# A nanobody against a heavy-metal-associated domain

The surface covered by this nanobody comprised one side of a helix, a neighbouring strand and the loop that followed it. It belonged to a heavy-metal-associated domain-containing protein from Pseudomonadota.

Target sequence: MKSIDLRVEGMTCASCVRHVNSALASVAGVDEVSIDLATGRVRVSGDADAQALVAALQDAGYPARREASAPEASKARGCGGGSCCCH

Starting nanobody: QVQLQESGGGLVQAGGSLRLSCAASGHSSSIHTMGWFRQAPGKEREFVGAIRWSGGSTSYADSVKDRFTISRDNAKNTVYLEMNNLKPEDTAVYYCAAASYHTNVYYYAEVYEYWGQGTQVTVSS

This is the structural model for those sequences.
């Protein structure tokens, strides 16, 4: 099971959130959808193809792109465990 | 399709307690968020509270915070609304709602895909 992060534009109201979910749910392999209206971030888990997800959103009127899944860069070279860093 | 059925409504005196239930059936394994809303006569439907299906985190409207508690029974696909210290202003039709996804705007009715029929709660003074 994998997770795909998308940036979705055009979600201006709560009704848009429901419509975005409906478009994504139509794609084979979608298990779980998480939508953040304020940021436009959408996370999709399952086996769905990222290009199919973007295409479904674009067909529904919501421009979207796949976003790099690196919201946390805290593991670049620093402490990896214990209480050695970050306070 | 998901079907939701509320139960537990009724007449209760001010200061009393009541527990509502919302049972989910059908394709209920697709539910990720459940919420409670209420509508008093002559008013718009308002958010009461919500619970995430996984993890069980809850959120409440300020007007019911500390008086109402939402919980769920993992084995029965059922969500409860425990209402304590009820006031006449809590009188309304209470609706449960469900969504097949997670969202940070769970307090808007428009994000919910499935709705129950509503159960009347009347709080007498």
């Amino acid at each position: 099971m994998k997770s795909i992060d998308l940036r979705v534009e055009g979600m201006t109201c709560a009704s848009c959130v429901r419509h975005v979910n409906s478009a994504l749910a139509s794609v084979a392999g979608v298990d779980e959808v998480s939508i953040d209206l304020a940021t436009g971030r959408v996370r999709v888990s399952g086996d769905a193809d990222a290009q199919a997800l973007v295409a479904a959103l674009q067909d529904a009127g919501y421009p979207a792109r796949r976003e790099a899944s690196a919201p946390e860069a805290s593991k670049a070279r620093g402490c990896g465990g214990g209480s050695c860093c970050c306070h | 399709q998901v079907q939701l059925q509320e139960s537990g409504g009724g007449l209760v005196q001010a200061g009393g307690s009541l527990r509502l239930s919302c049972a989910a059936s059908g394709h209920s394994s697709s539910i990720h968020t459940m919420g409670w809303f209420r509508q008093a006569p002559g008013k718009e439907r308002e958010f009461v509270g919500a619970i995430r299906w996984s993890g069980g985190s809850t959120s409440y409207a300020d007007s019911v915070k500390d008086r109402f508690t939402i919980s769920r029974d993992n084995a029965k696909n059922t969500v409860y609304l425990e209402m304590n210290n009820l006031k006449p202003e809590d009188t309304a039709v209470y609706y449960c709602a469900a969504a097949s996804y997670h969202t940070n705007v769970y307090y808007y009715a428009e994000v919910y895909e499935y709705w129950g029929q509503g159960t009347q709660v009347t709080v007498s003074s």

Residues are numbered sequentially along each chain, without an antibody numbering scheme. The target's helix presented A14, S15, V17, R18 and N21, its strand ran from E32 to D36, and its loop held L37 and A38. The nanobody approached mainly through CDR3, its third complementarity-determining loop, with a contact from CDR1.

All structures and binding outcomes here were computed, and no affinity measurements support them. Each step changed the parent sequence, meaning the best design up to that point.

## Step 1: E113Q

In CDR3, E113 lay against the target's R18 and hydrogen-bonded to its N21. Replacing it with glutamine left predicted affinity about the same, and the parent was kept. Q113 still touched R18 but lost the bond to N21, while a backbone hydrogen bond to R18 passed from the binder's Y112 to its E110. Neither the charge nor the N21 bond appeared essential.

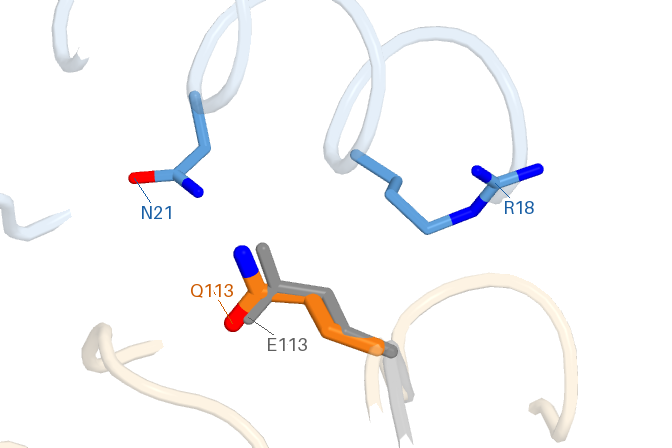
E113Q beside target R18 and N21, with the old side chain in gray, the new one in orange and target residues in blue. Here and below, any dashes link polar atoms that lie close in one sampled model; some don't hold up in repeat predictions, and the text doesn't count them.

## Step 2: T33I

The binder's T33, in CDR1, had no persistent contact with the target. Isoleucine here was expected to enhance affinity, and T33I joined the parent sequence. I33 made no lasting contact either, although the binder's E110 gained a backbone hydrogen bond to target R18. That bond had brought no net benefit in step 1, so the contacts left the improvement unexplained.

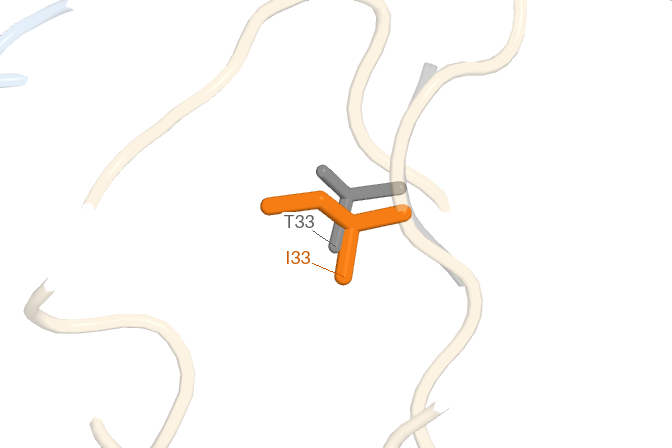
T33I, with no target residue near enough to be drawn.

## Step 3: Y112H

Y112 of CDR3 only grazed the target's R18. A change to histidine was predicted to be harmless but offered no advantage, so tyrosine stayed. H112 brushed R18 just as lightly, suggesting that a smaller aromatic ring could do the same job.

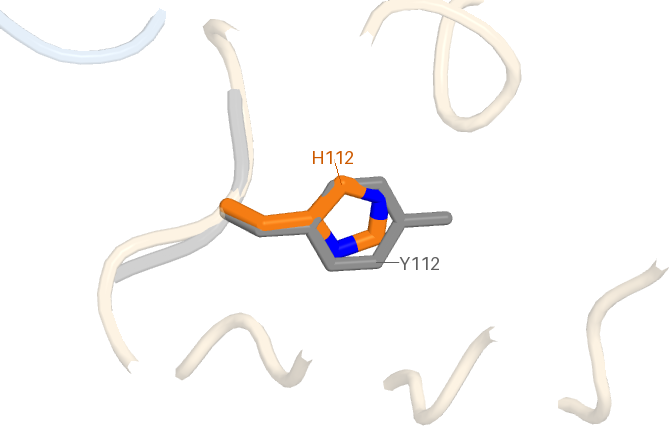
Y112H, with no target residue close enough to appear.

## Step 4: V111W

The binder's V111 rested against A14 and V17 on the target helix. With tryptophan in its place, predicted affinity fell sharply, and the change was discarded. The model could no longer place the nanobody with confidence. Valine had suited this small hydrophobic patch, which probably left no room for an indole ring.

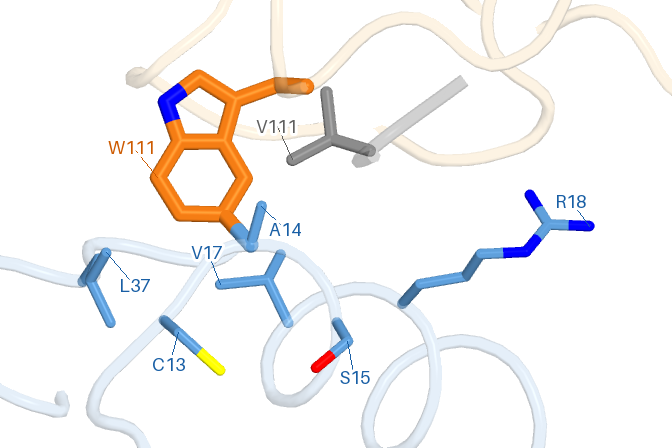
V111W with target C13, A14, S15, V17, R18 and L37.

## Step 5: E113Y

Tyrosine was next substituted for the binder's E113, which touched target R18 and bonded to N21. The variant was less likely to bind, by the model, and was set aside. Y113 remained against R18, but the N21 bond disappeared, as did the backbone bond from the binder's E110 to R18. Since glutamine had given up the N21 bond without cost, the bulky ring was the likelier cause.

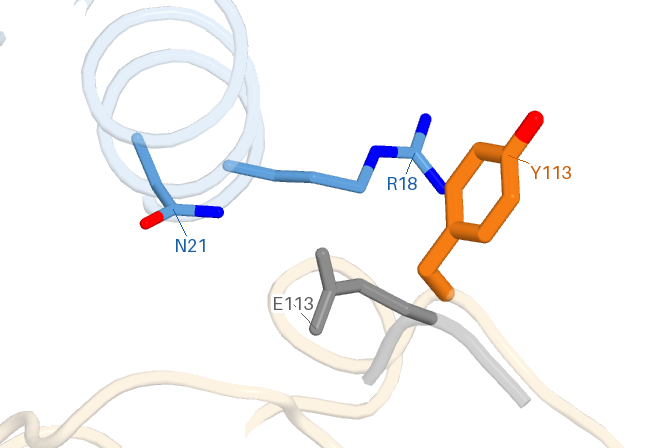
E113Y next to target R18 and N21.

## Step 6: Y101W

Y101 of CDR3 bridged the target's helix and strand, touching V17, N21, V33 and I35. Enlarging it to tryptophan was predicted to be very harmful, and the parent stood. No reliable bound arrangement emerged. The largely hydrophobic hollow that accommodated one ring was perhaps too tight for a fused pair.

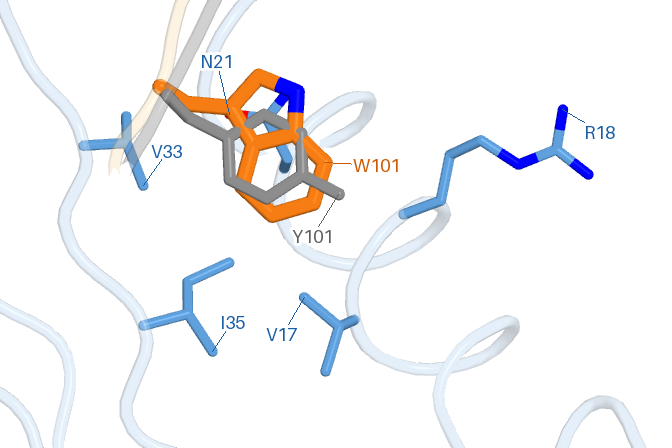
Y101W among target V17, R18, N21, V33 and I35.

## Step 7: T103A

The binder's T103 formed a hydrogen bond to the backbone of target I35. Alanine was expected to reduce affinity greatly and was not adopted. The position of the nanobody became uncertain. Alanine lacks threonine's hydroxyl and branching, either of which may have helped hold CDR3 against the strand.

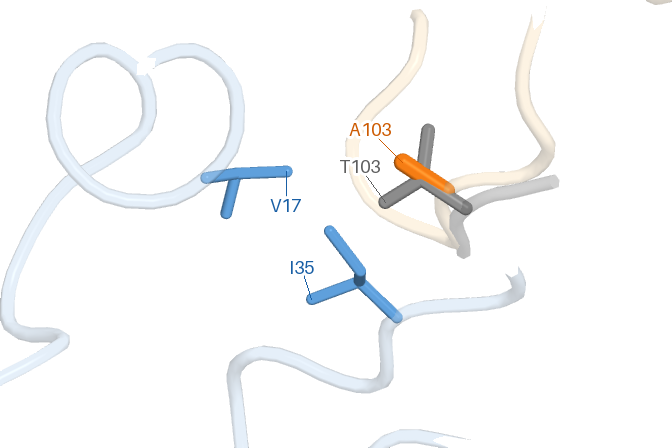
T103A with target V17 and I35.

## Step 8: H32R

In CDR1, H32 leaned on the target's E32 at the start of the strand. Predicted affinity rose when it became arginine, and H32R was carried forward alongside T33I. R32 kept the contact and added a salt bridge, while the binder's H102 gained a hydrogen bond to the same glutamate. A long, reliably positive side chain plausibly complemented this acid better than a mostly neutral histidine.

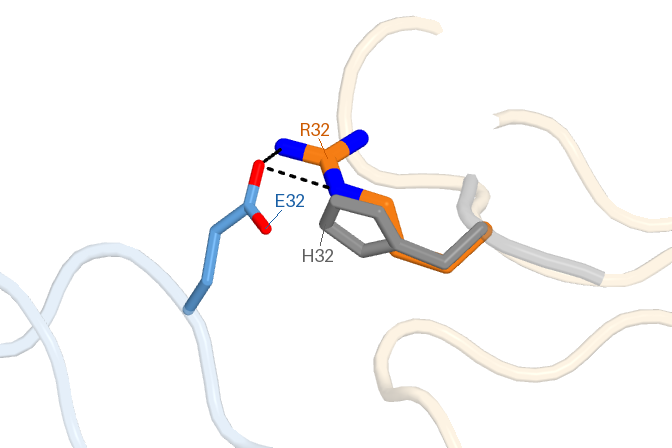
H32R beside the target's E32.

## Step 9: Y101F

This change removed the hydroxyl from the binder's Y101, whose side chain met target V17, N21, V33 and I35. It was predicted to be harmful, so tyrosine was retained. F101 preserved all those contacts and also reached R18, leaving no obvious explanation for the decline. Together with the tryptophan result, this suggested a preference for both the size and the polar tip of tyrosine.

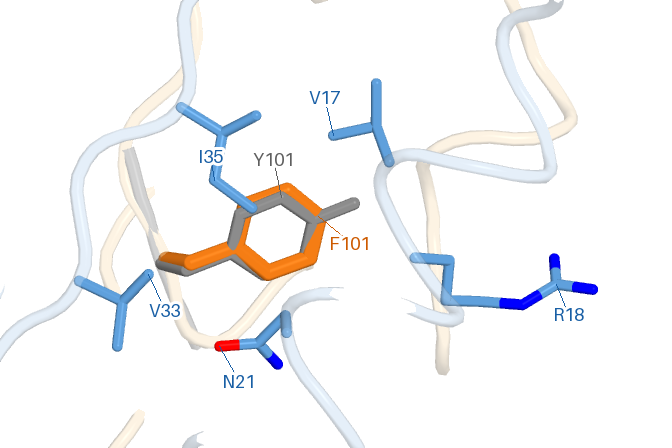
Y101F with target V17, R18, N21, V33 and I35.

## Step 10: R32T

The binder's R32, salt-bridged to target E32, was exchanged for threonine. By the model, binding became less likely, and arginine remained. The short, neutral T32 had no stable hold on the target, and the bond from the binder's H102 to target E32 also vanished. This reversal supported the charge pairing as the source of the gain in step 8.

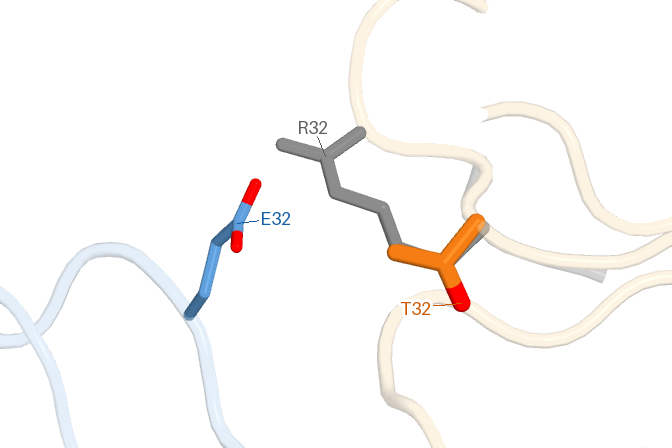
R32T and the target's E32.

## Step 11: Y112A

The binder's Y112, still only lightly touching target R18, was cut back to alanine. Predicted affinity dropped steeply, and the variant was rejected. The complex had no dependable modelled structure. So faint a contact could hardly account for this. Because histidine had been tolerated, a ring here may instead have supported the shape of CDR3.

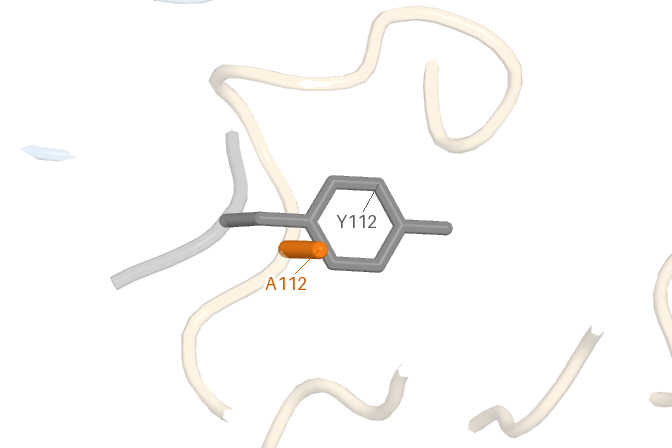
Y112A, with no target residue within drawing distance.

## Step 12: N104D

In the parent, N104 of CDR3 touched and hydrogen-bonded to the target's D36. Aspartate was predicted to be helpful, and N104D entered the parent sequence. D104 lay against target D36 and L37, paired backbone to backbone with I35, and hydrogen-bonded to the backbone of L37 and A38. Elsewhere, the binder's Y112 regained its backbone bond to R18, while its E110 and E113 lost touch with S15 and R18, respectively.

The change put a negative charge close to that of D36, which would ordinarily be unfavourable. A carboxylate is a good acceptor for backbone NH groups, however, and bonding to the target's loop probably outweighed the repulsion.

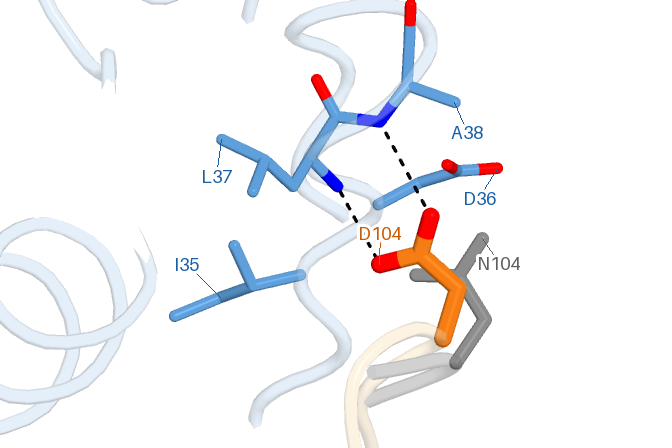
N104D with target I35, D36, L37 and A38.

## Step 13: Y112K

The binder's Y112, now bonded through its backbone to target R18, was changed to lysine. This made the nanobody far less likely to bind, by the model, and tyrosine was kept. No trustworthy placement was found. Lysine could in principle have made the same backbone bond, so the missing ring was a more plausible cause, as with alanine. Repulsion from R18 may have contributed.

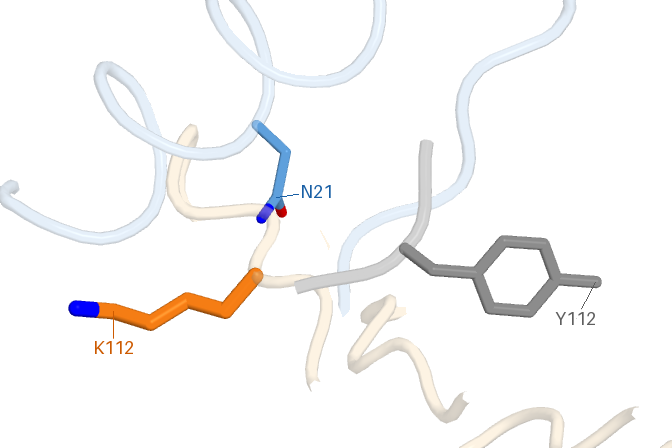
Y112K laid onto the parent's pose, with target N21.

## Step 14: E113I

At this stage the binder's E113 contacted the target only through its hydrogen bond to N21. Isoleucine produced no appreciable change in predicted affinity and was not taken up. I113 merely skimmed R18 and N21. The bond again seemed dispensable, and of the replacements tried here, only the large tyrosine had carried a cost.

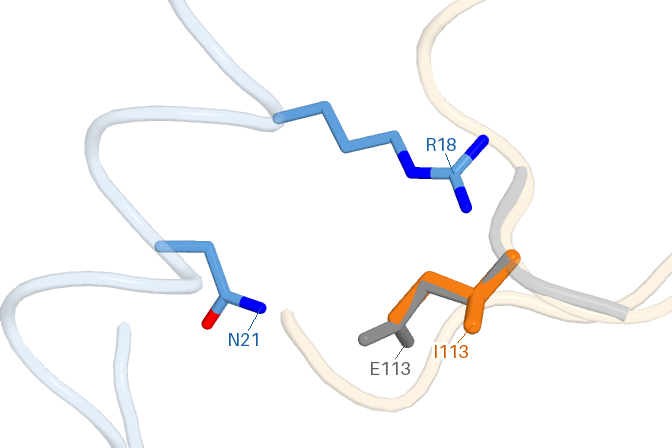
E113I near target R18 and N21.

## Step 15: D104F

The binder's D104, which engaged the target from I35 through A38, was replaced by phenylalanine. A large reduction in affinity was expected, and aspartate stayed. F104 touched only D36, having lost the hydrogen bonds to I35, L37 and A38. Removing the like-charge pairing apparently could not compensate for putting a bulky, nonpolar ring where a compact acceptor had fitted.

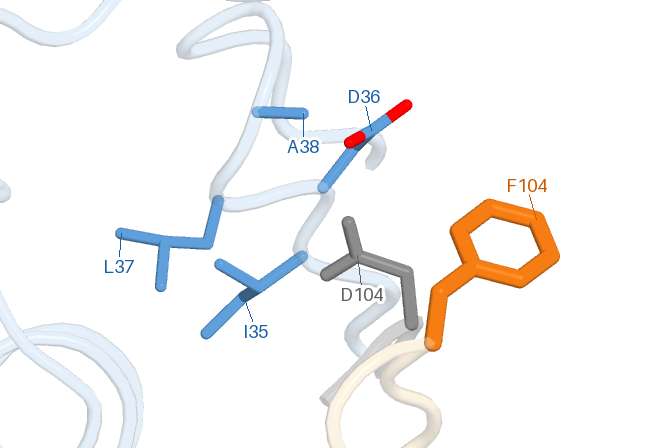
D104F with target I35, D36, L37 and A38.

## Step 16: E110Q

E110 of CDR3 sat against the target's A14. Its conversion to glutamine was predicted to be neutral, leaving the parent in place. Q110 maintained that contact and added a backbone hydrogen bond to R18. The negative charge seemed unimportant, and the extra bond gave no evident benefit.

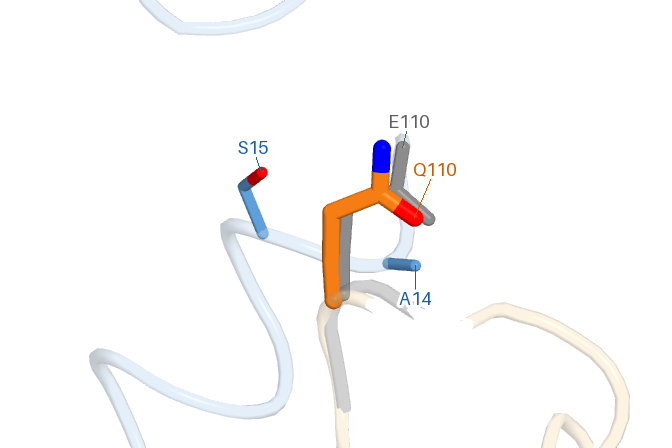
E110Q beside target A14 and S15.

## The final design

The best design combined H32R, T33I and N104D. It was far more likely to bind than the starting nanobody, by the model, although confidence in its predicted interface was only moderate.

Final sequence: QVQLQESGGGLVQAGGSLRLSCAASGHSSSIRIMGWFRQAPGKEREFVGAIRWSGGSTSYADSVKDRFTISRDNAKNTVYLEMNNLKPEDTAVYYCAAASYHTDVYYYAEVYEYWGQGTQVTVSS

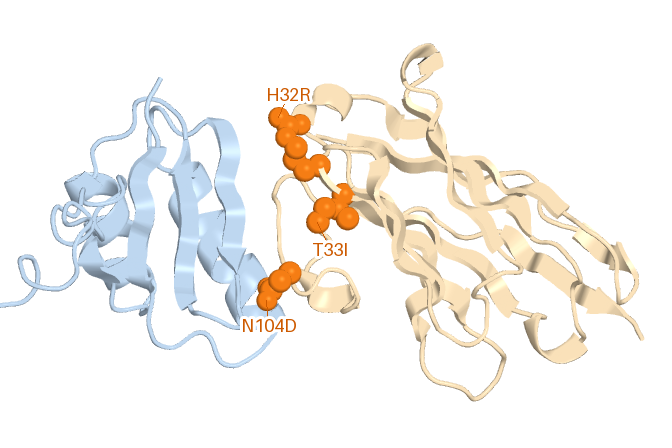
The final complex, with the target in pale blue, the binder in pale orange and side chains that differ from the start as orange spheres.

## What this target wants from a binder

The predictions favored a CDR3 that followed the target's strand, with H102 pairing with the backbone of V33 and I35, and T103 bonding to that of I35. At the strand's two ends, they favored arginine at binder position 32 for the target's E32, and aspartate at 104 for the backbone of L37 and A38.

Toward the helix, the preferred binder residues were tyrosine at 101 and a compact valine at 111. Isoleucine at 33 and an aromatic ring at 112 were also favored, possibly for indirect structural reasons. Positions 110 and 113 did not need their negative charges.

The predictions argued against bulky rings at binder positions 104, 111 and 113, tryptophan or phenylalanine at 101, threonine at 32, alanine at 103, and alanine or lysine at 112.